A nanobody against a RelE/ParE family toxin

A methionine, long, flexible and nonpolar, projects from a helix of the target, a type II toxin-antitoxin system RelE/ParE family toxin from Actinomycetes. The site around it takes in a beta strand, helical surface and short loops. All structures and binding effects described here come from computation rather than experiment.

The target sequence is: MSDQSYRIEVSGSAMRALSRLPEKMADAVLRFLDGPLTENPMRVTKPLGAELDSMRSGYVGIAYRVLVRIDEDKRVVQVMRIAHRADAYRPF

The starting nanobody is: QVQLVESGGGSVQAGGSLRLSCVASGDFDSIEMVGWFRQAPGKEREGVAALMKYGGIRYYADSVKGRFTVSLDNAKNTVYLQMNSLKPEDTALYYCAATENWRDWDADDGGNNYWGQGTQVTVSA

Predicted starting complex, target first:
């Protein structure tokens, strides 16, 4: 029996960012988190390099990015940042 | 409109485990976010763990991440907090909370949350 779903955990800063988005954009991010990201996080995210090499980036529309870490052993996706693409890749 | 009743608190030695339960009654279908806060003596109340019913998305405070797990049994309208690897610093009065609008979830004031009466957790060295 394969249950391939991942659990989604959101950091405090990412939760605050999400709560400040316009309603339609917040809904779009939530649908991404609840759907594609739970089903196959590796397929719907791209690896990052340099200071962010432990992380991956998911795209929500043209303008927004969701930065994550994936724990394959525990099958957990940690959402570390939700931000506009202009600011998303700054160091932590 | 929603009543919350916690149970499962108690005393345990460091390294031990406890499972808190919170039974919700009333209009639980209207609740979007549910979870746990705690308040230690002399400190402000802080959010511990929460679950957004939309998608089952979860939040954990940094101090408990990896040790605590929040979960929901929709059939029983019961929210759980599994607490493992307990430390003396986890000693506090633990409150179940719920809010109708997830955007109103606020660890500082919790103004739009429904609250239980709290259950004491004491962890001895």
């Amino acid at each position: 029996m394969s249950d391939q779903s991942y659990r989604i955990e959101v950091s405090g800063s990412a939760m605050r960012a999400l709560s400040r988005l316009p309603e339609k954009m917040a809904d779009a991010v939530l649908r991404f988190l609840d759907g594609p990201l739970t089903e196959n996080p590796m397929r719907v995210t791209k690896p990052l390099g340099a200071e962010l090499d432990s992380m991956r980036s998911g795209y929500v529309g043209i303008a927004y990015r969701v930065l994550v870490r994936i724990d394959e052993d525990k099958r957990v996706v940690q959402v570390m940042r939700i931000a506009h693409r202009a600011d998303a890749y700054r160091p932590f | 409109q929603v009543q919350l009743v916690e149970s499962g608190g108690g005393s345990v030695q460091a390294g031990g485990s406890l499972r808190l339960s919170c039974v919700a009654s009333g209009d639980f279908d209207s609740i979007e976010m549910v979870g746990w806060f705690r308040q230690a003596p002399g400190k402000e109340r802080e959010g511990v763990a929460a679950l957004m019913k939309y998608g089952g998305i979860r939040y954990y405070a940094d101090s408990v991440k990896g040790r605590f797990t929040v979960s929901l049994d929709n059939a029983k309208n019961t929210v759980y907090l599994q607490m493992n690897s307990l430390k003396p610093e986890d000693t506090a009065l633990y409150y179940c909370a719920a809010t109708e609008n997830w955007r109103d979830w606020d660890a500082d004031d919790g103004g739009n949350n429904y609250w239980g009466q709290g259950t004491q957790v004491t962890v001895s060295a």

Numbering runs sequentially along each chain, without an antibody numbering scheme. The methionine is the target's Met15. In the binder's CDR2 loop, Met52 rests against it and target Leu30, while Ile57, Arg58 and Tyr59 follow the target's strand from Arg7 to just beyond Val10. Framework Tyr60 touches target Glu9, and Trp102 and Arg103 of CDR3 meet the helical surface. Every replacement is made in the binder and judged against the current lead, initially this starting sequence.

What Y59K does to predicted binding is weaken it. The binder's Tyr59 lies over target Ser11 and Gly12, whereas lysine leaves them and reaches Met15. Glycine has no side chain and so offers a shallow surface, which a flat ring probably covers better than a flexible, charged chain.

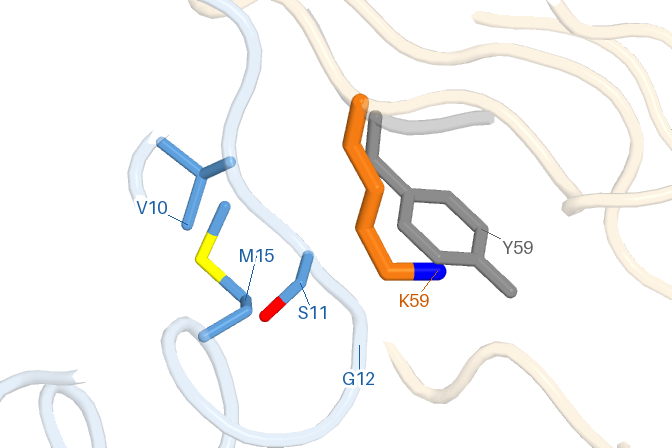
Y59K near target Ser11, Gly12 and Met15, with the old side chain gray, the new one orange and target residues blue. Each close-up shows one of several predicted models, with close polar atoms joined by dashes; the description keeps to bonds found in a majority of the models.

If M33V and I57S were made together, binding would probably be severely compromised. Met33, in the binder's CDR1, only grazes target Met15, but Ile57 fits against the nonpolar Ile8, Val10 and Leu33. The design cannot be placed reliably on the target. A small polar serine at that patch is the likelier cause, although the replacements are not separated.

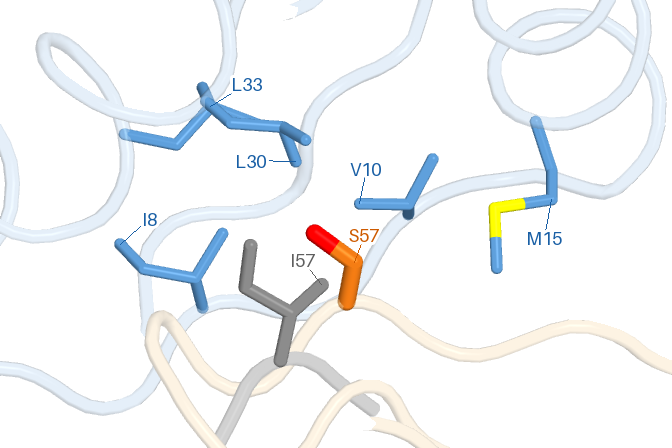
I57S with target Ile8, Val10, Leu30 and Leu33.

For I57S with Y59K, the takeaway is that predicted binding deteriorates sharply, and no dependable complex emerges. Y59K alone costs less, so the further loss points to the serine, presumably because it cannot replace isoleucine's hydrophobic contact with the target's strand.

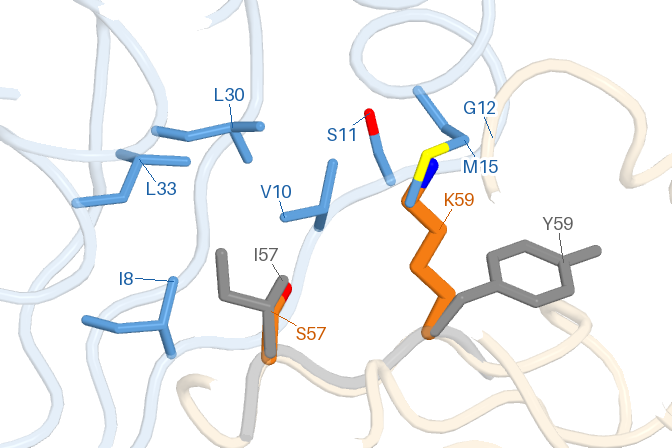
I57S and Y59K laid onto the earlier design's pose, near target Ile8, Val10, Ser11 and Gly12.

The effect of W102Y is to strengthen predicted binding. Tryptophan spreads across target Met15, Leu18, Ser19, Ala26 and Leu30. Tyrosine keeps the Leu30 contact and forms a hydrogen bond with target Asp27. Elsewhere, the binder's Arg103 gains a bond to the backbone of Leu18 and a contact with Ser19, and its Tyr59 reaches Val10. The smaller ring may let the loop settle while its hydroxyl serves the polar edge of the patch. This design becomes the current lead.

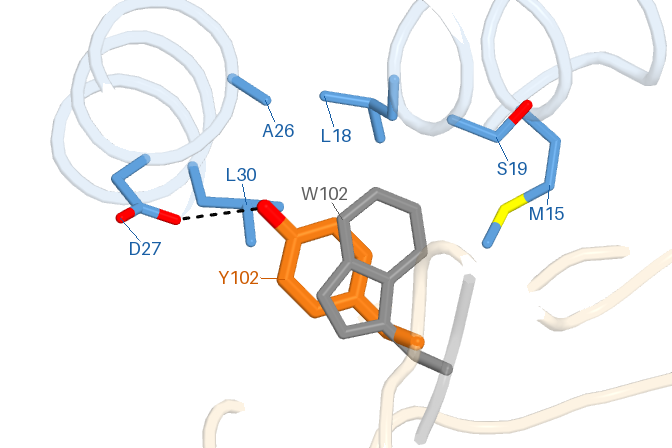
W102Y among target Met15, Leu18, Ala26, Asp27 and Leu30.

With M33R, Y59M and Y102F, binding would be expected to suffer greatly. The design puts a charge where the binder's Met33 now contacts target Met15, removes the ring over Gly12 and deletes the hydroxyl that bonds to Asp27. Its position on the target is uncertain, and any of these changes could be responsible.

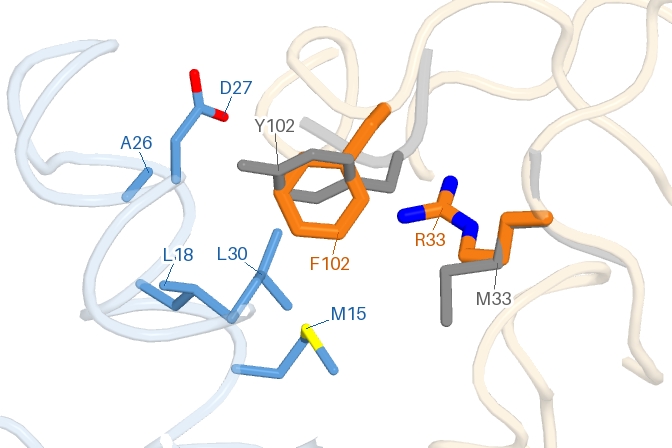
Y102F and M33R with target Met15, Asp27 and Leu30.

The result for G56N is that predicted binding holds about steady. Glycine in this CDR2 position hardly meets target Ile8. Asparagine pairs its backbone with that of Ile8 and adds hydrogen bonds to Asp34 and Thr38, while the binder's Arg103 loses touch with target Glu23. New hydrogen bonds must repay the cost of displacing water, which may be why they bring no clear gain. The replacement is not kept.

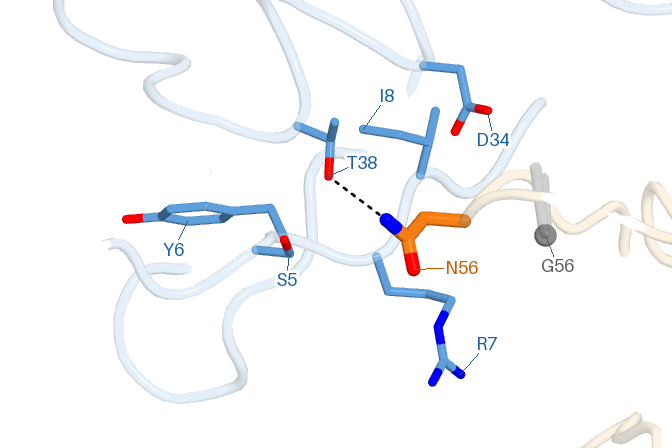
G56N beside target Ile8, Asp34 and Thr38.

What R58K and Y59D do to modelled binding is weaken it drastically, leaving no trustworthy arrangement of the two proteins. The binder's Arg58 bonds to target Ile8 and Val10 through its backbone, which lysine could also do. Suspicion therefore leans toward the short, charged aspartate replacing the ring over Val10, Ser11 and Gly12, though neither change is tested alone.

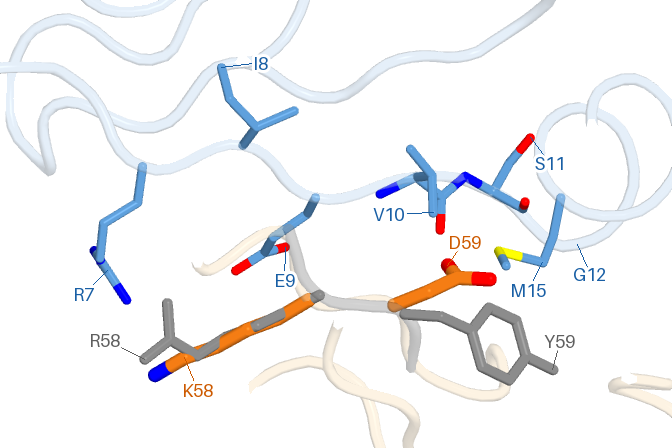
R58K and Y59D laid onto the earlier design's pose, along target Arg7 to Gly12.

Were M52D made, binding would probably be badly impaired. The binder's Met52 leans on target Leu30, and with aspartate the model finds no convincing fit. A carboxylate is costly to bury against leucine, and the target's nearby Asp34 may repel it as well.

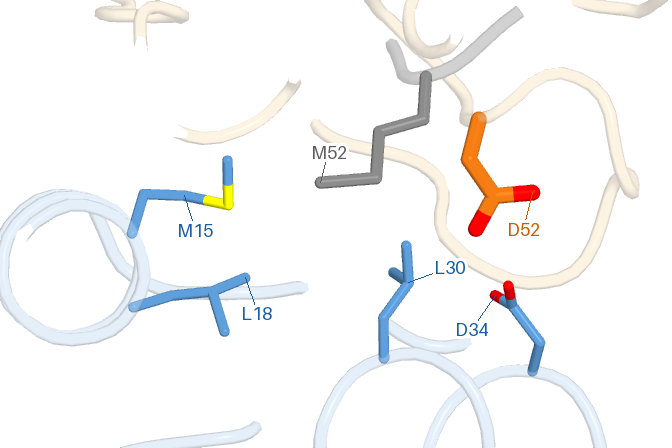
M52D near target Met15, Leu30 and Asp34.

For G55T with I57V, predicted binding improves. Threonine makes a real contact with target Asp34, which glycine only brushes. Valine retains Ile8 and Val10 on the target's strand but gives up Leu33. The added surface at position 55 is a plausible source of the gain, but the credit cannot be divided. Both replacements pass into the current lead.

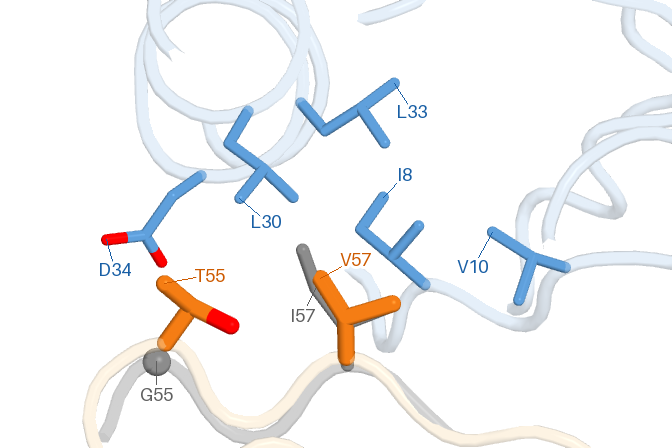
G55T and I57V with target Ile8, Val10, Leu33 and Asp34.

The effect of R103N is to weaken predicted binding greatly. The binder's Arg103 hydrogen-bonds to the backbone of target Leu18, Ser19 and Leu21, where a helix gives way to a loop, and also lies against Glu23. Helix ends expose carbonyl oxygens that suit a positively charged donor. Asparagine is neutral and probably too short to bridge them, and the design has no well-defined position on the target.

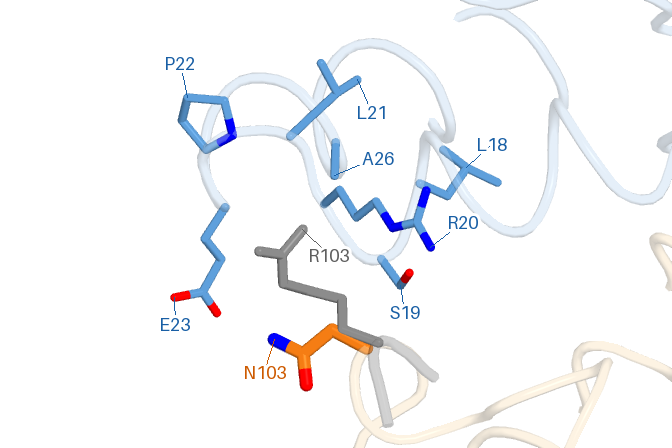
R103N laid onto the earlier design's pose, near target Leu18, Ser19, Leu21 and Glu23.

If Y59S and D108Y were introduced, binding would probably be heavily compromised. Serine bonds to the backbone of target Val10 but no longer covers Ser11 and Gly12. The new CDR3 tyrosine lies against target Arg16, which aspartate scarcely reaches. Meanwhile the binder's Tyr102 loses its bond to Asp27, and its Arg103 lets go of Leu18 and Glu23. The new contacts apparently fail to compensate, though either replacement might cause the disturbance.

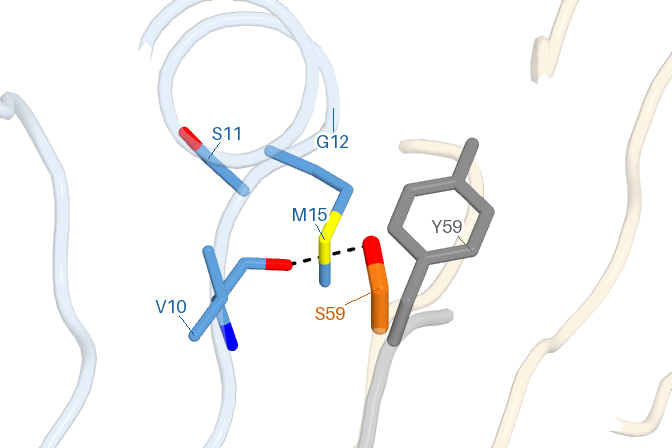
Y59S with target Val10, Ser11 and Gly12.

The takeaway for V57W is a steep fall in predicted binding. Valine sits against target Ile8 and Val10, whereas the tryptophan design yields no reliable complex. Hydrophobicity alone seems insufficient here, and the large rigid ring probably crowds a space suited to a compact side chain.

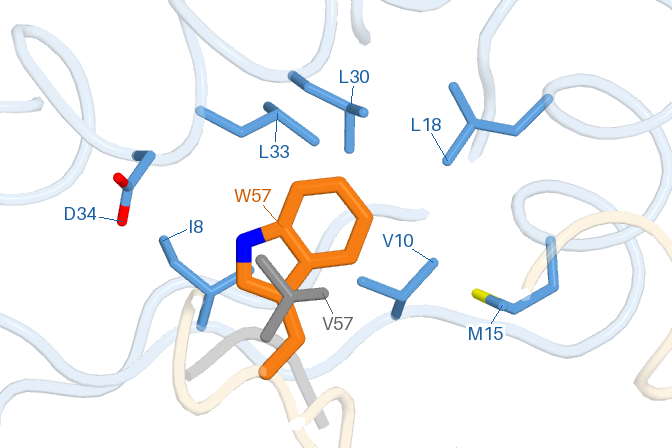
V57W among target Ile8, Val10, Leu30 and Leu33.

What Y59Q does is reduce predicted binding. Glutamine keeps target Val10 but abandons Ser11 and Gly12. The binder's Val57 and Tyr102 pick up Leu33 and Met15 respectively, yet the hydrogen bonds from CDR3 to target Asp27 and Leu18 disappear. As with lysine, a flexible polar chain seems a poor substitute for the ring, whose influence may extend across the interface.

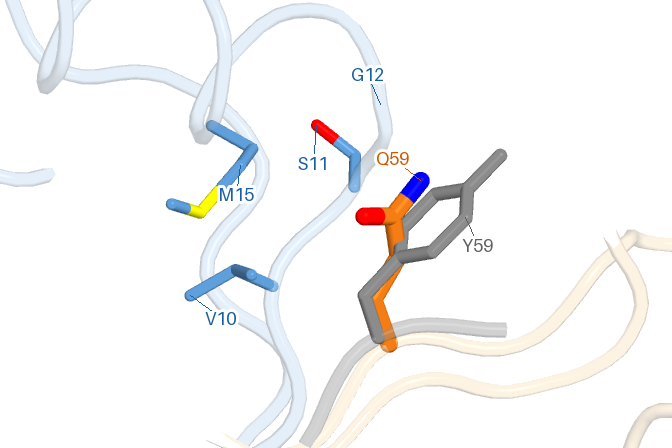
Y59Q near target Val10, Ser11, Gly12 and Met15.

With V57H, Y59S and Y102F, binding would probably be much poorer. A polar ring now faces target Ile8 and Val10, the cover over Gly12 is removed, and phenylalanine cannot hydrogen-bond to Asp27. The model cannot settle on a placement, and the share of each replacement is unknown.

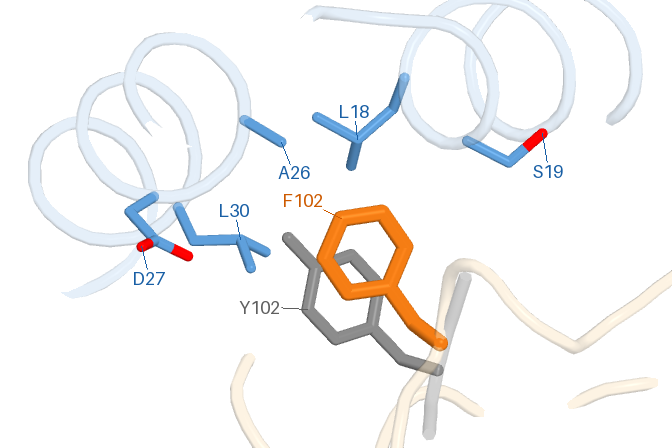
Y102F with target Ala26, Asp27 and Leu30.

For G56N, V57I and R58Y together, predicted binding improves. Asparagine again bonds to target Ile8, Asp34 and Thr38, and the restored isoleucine contacts Ile8, Leu33 and Asp34. Tyrosine preserves the backbone pairing with Ile8 and Val10 and lies against target Arg7, where the binder's arginine had set one positive charge beside another. Relief of that repulsion is a reasonable explanation, since G56N alone made little difference earlier, but tyrosine's contribution is not isolated. All three replacements enter the current lead.

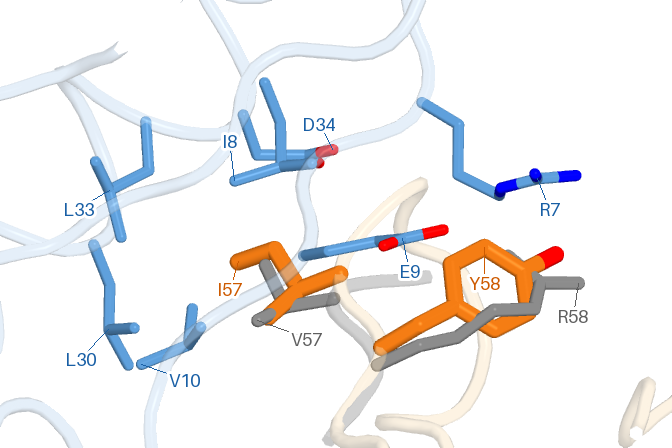
R58Y and V57I with target Arg7, Ile8, Val10, Leu33 and Asp34.

The effect of T55K is to leave predicted binding much as it is. Lysine keeps threonine's contact with target Asp34, forms a salt bridge to it and reaches Leu30. The binder's Asn56 trades its bond to Thr38 for one to the backbone of Tyr6, its Tyr59 gains Met15, and its Ile57 loses Leu33. These exchanges may simply cancel, and threonine stays.

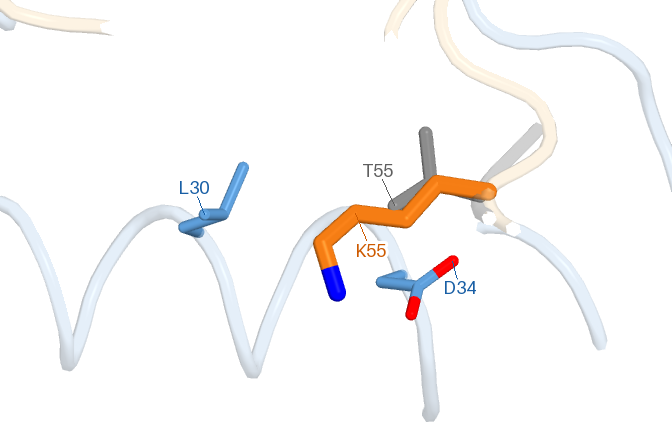
T55K beside target Leu30 and Asp34.

If I57D, Y58D and Y102F were made, binding would probably be severely weakened. Aspartate at position 58 might complement target Arg7, but the one at 57 brings charge to Ile8 and Leu33, close to the acidic Asp34, and phenylalanine forfeits the bond to Asp27. No credible complex is obtained, so the individual effects remain unresolved.

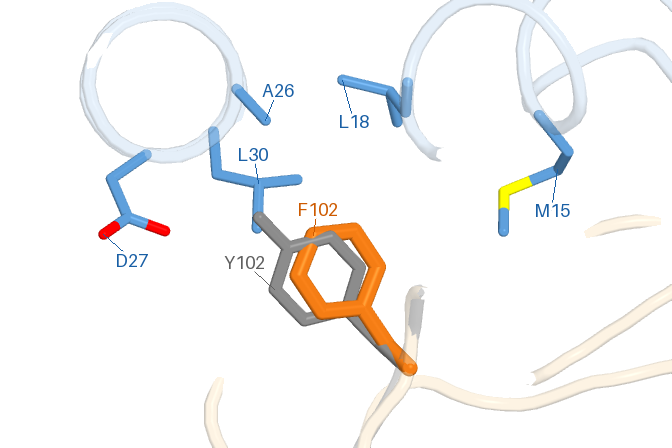
Y102F laid onto the earlier design's pose, near target Ala26, Asp27 and Leu30.

The best design overall carries G55T, G56N, R58Y and W102Y, with isoleucine back at position 57. It is predicted to bind far better than the starting nanobody, and its interface is modelled with confidence.

Its sequence is: QVQLVESGGGSVQAGGSLRLSCVASGDFDSIEMVGWFRQAPGKEREGVAALMKYTNIYYYADSVKGRFTVSLDNAKNTVYLQMNSLKPEDTALYYCAATENYRDWDADDGGNNYWGQGTQVTVSA

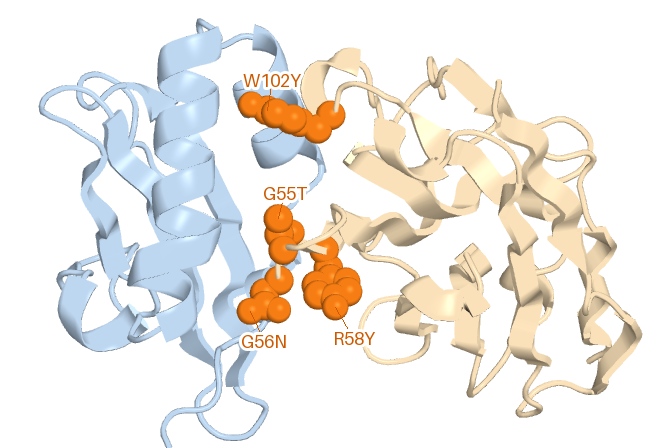
The whole final complex, with the target pale blue, the binder pale orange and side chains that differ from the start as orange spheres.

Along the target's strand, the predictions favor a CDR2 that pairs its backbone with Ile8 and Val10 and places a compact, branched hydrophobic residue, isoleucine or valine, at binder position 57. They favor tyrosine at 59 over target Ser11 and Gly12 and, less certainly, tyrosine at 58 beside Arg7. Threonine or lysine at 55 and asparagine at 56 are accommodated near target Asp34.

On the helical surface, the predictions favor nonpolar methionine at binder position 52 against target Leu30, tyrosine at 102 spanning Leu30 and Asp27, and arginine at 103 to engage the backbone around Leu18 to Leu21. They argue against an acid at 52, a bulky or polar residue at 57, loss of the ring at 59 and a short neutral side chain at 103. Extra hydrogen bonds or a salt bridge at the rim bring little predicted benefit by themselves.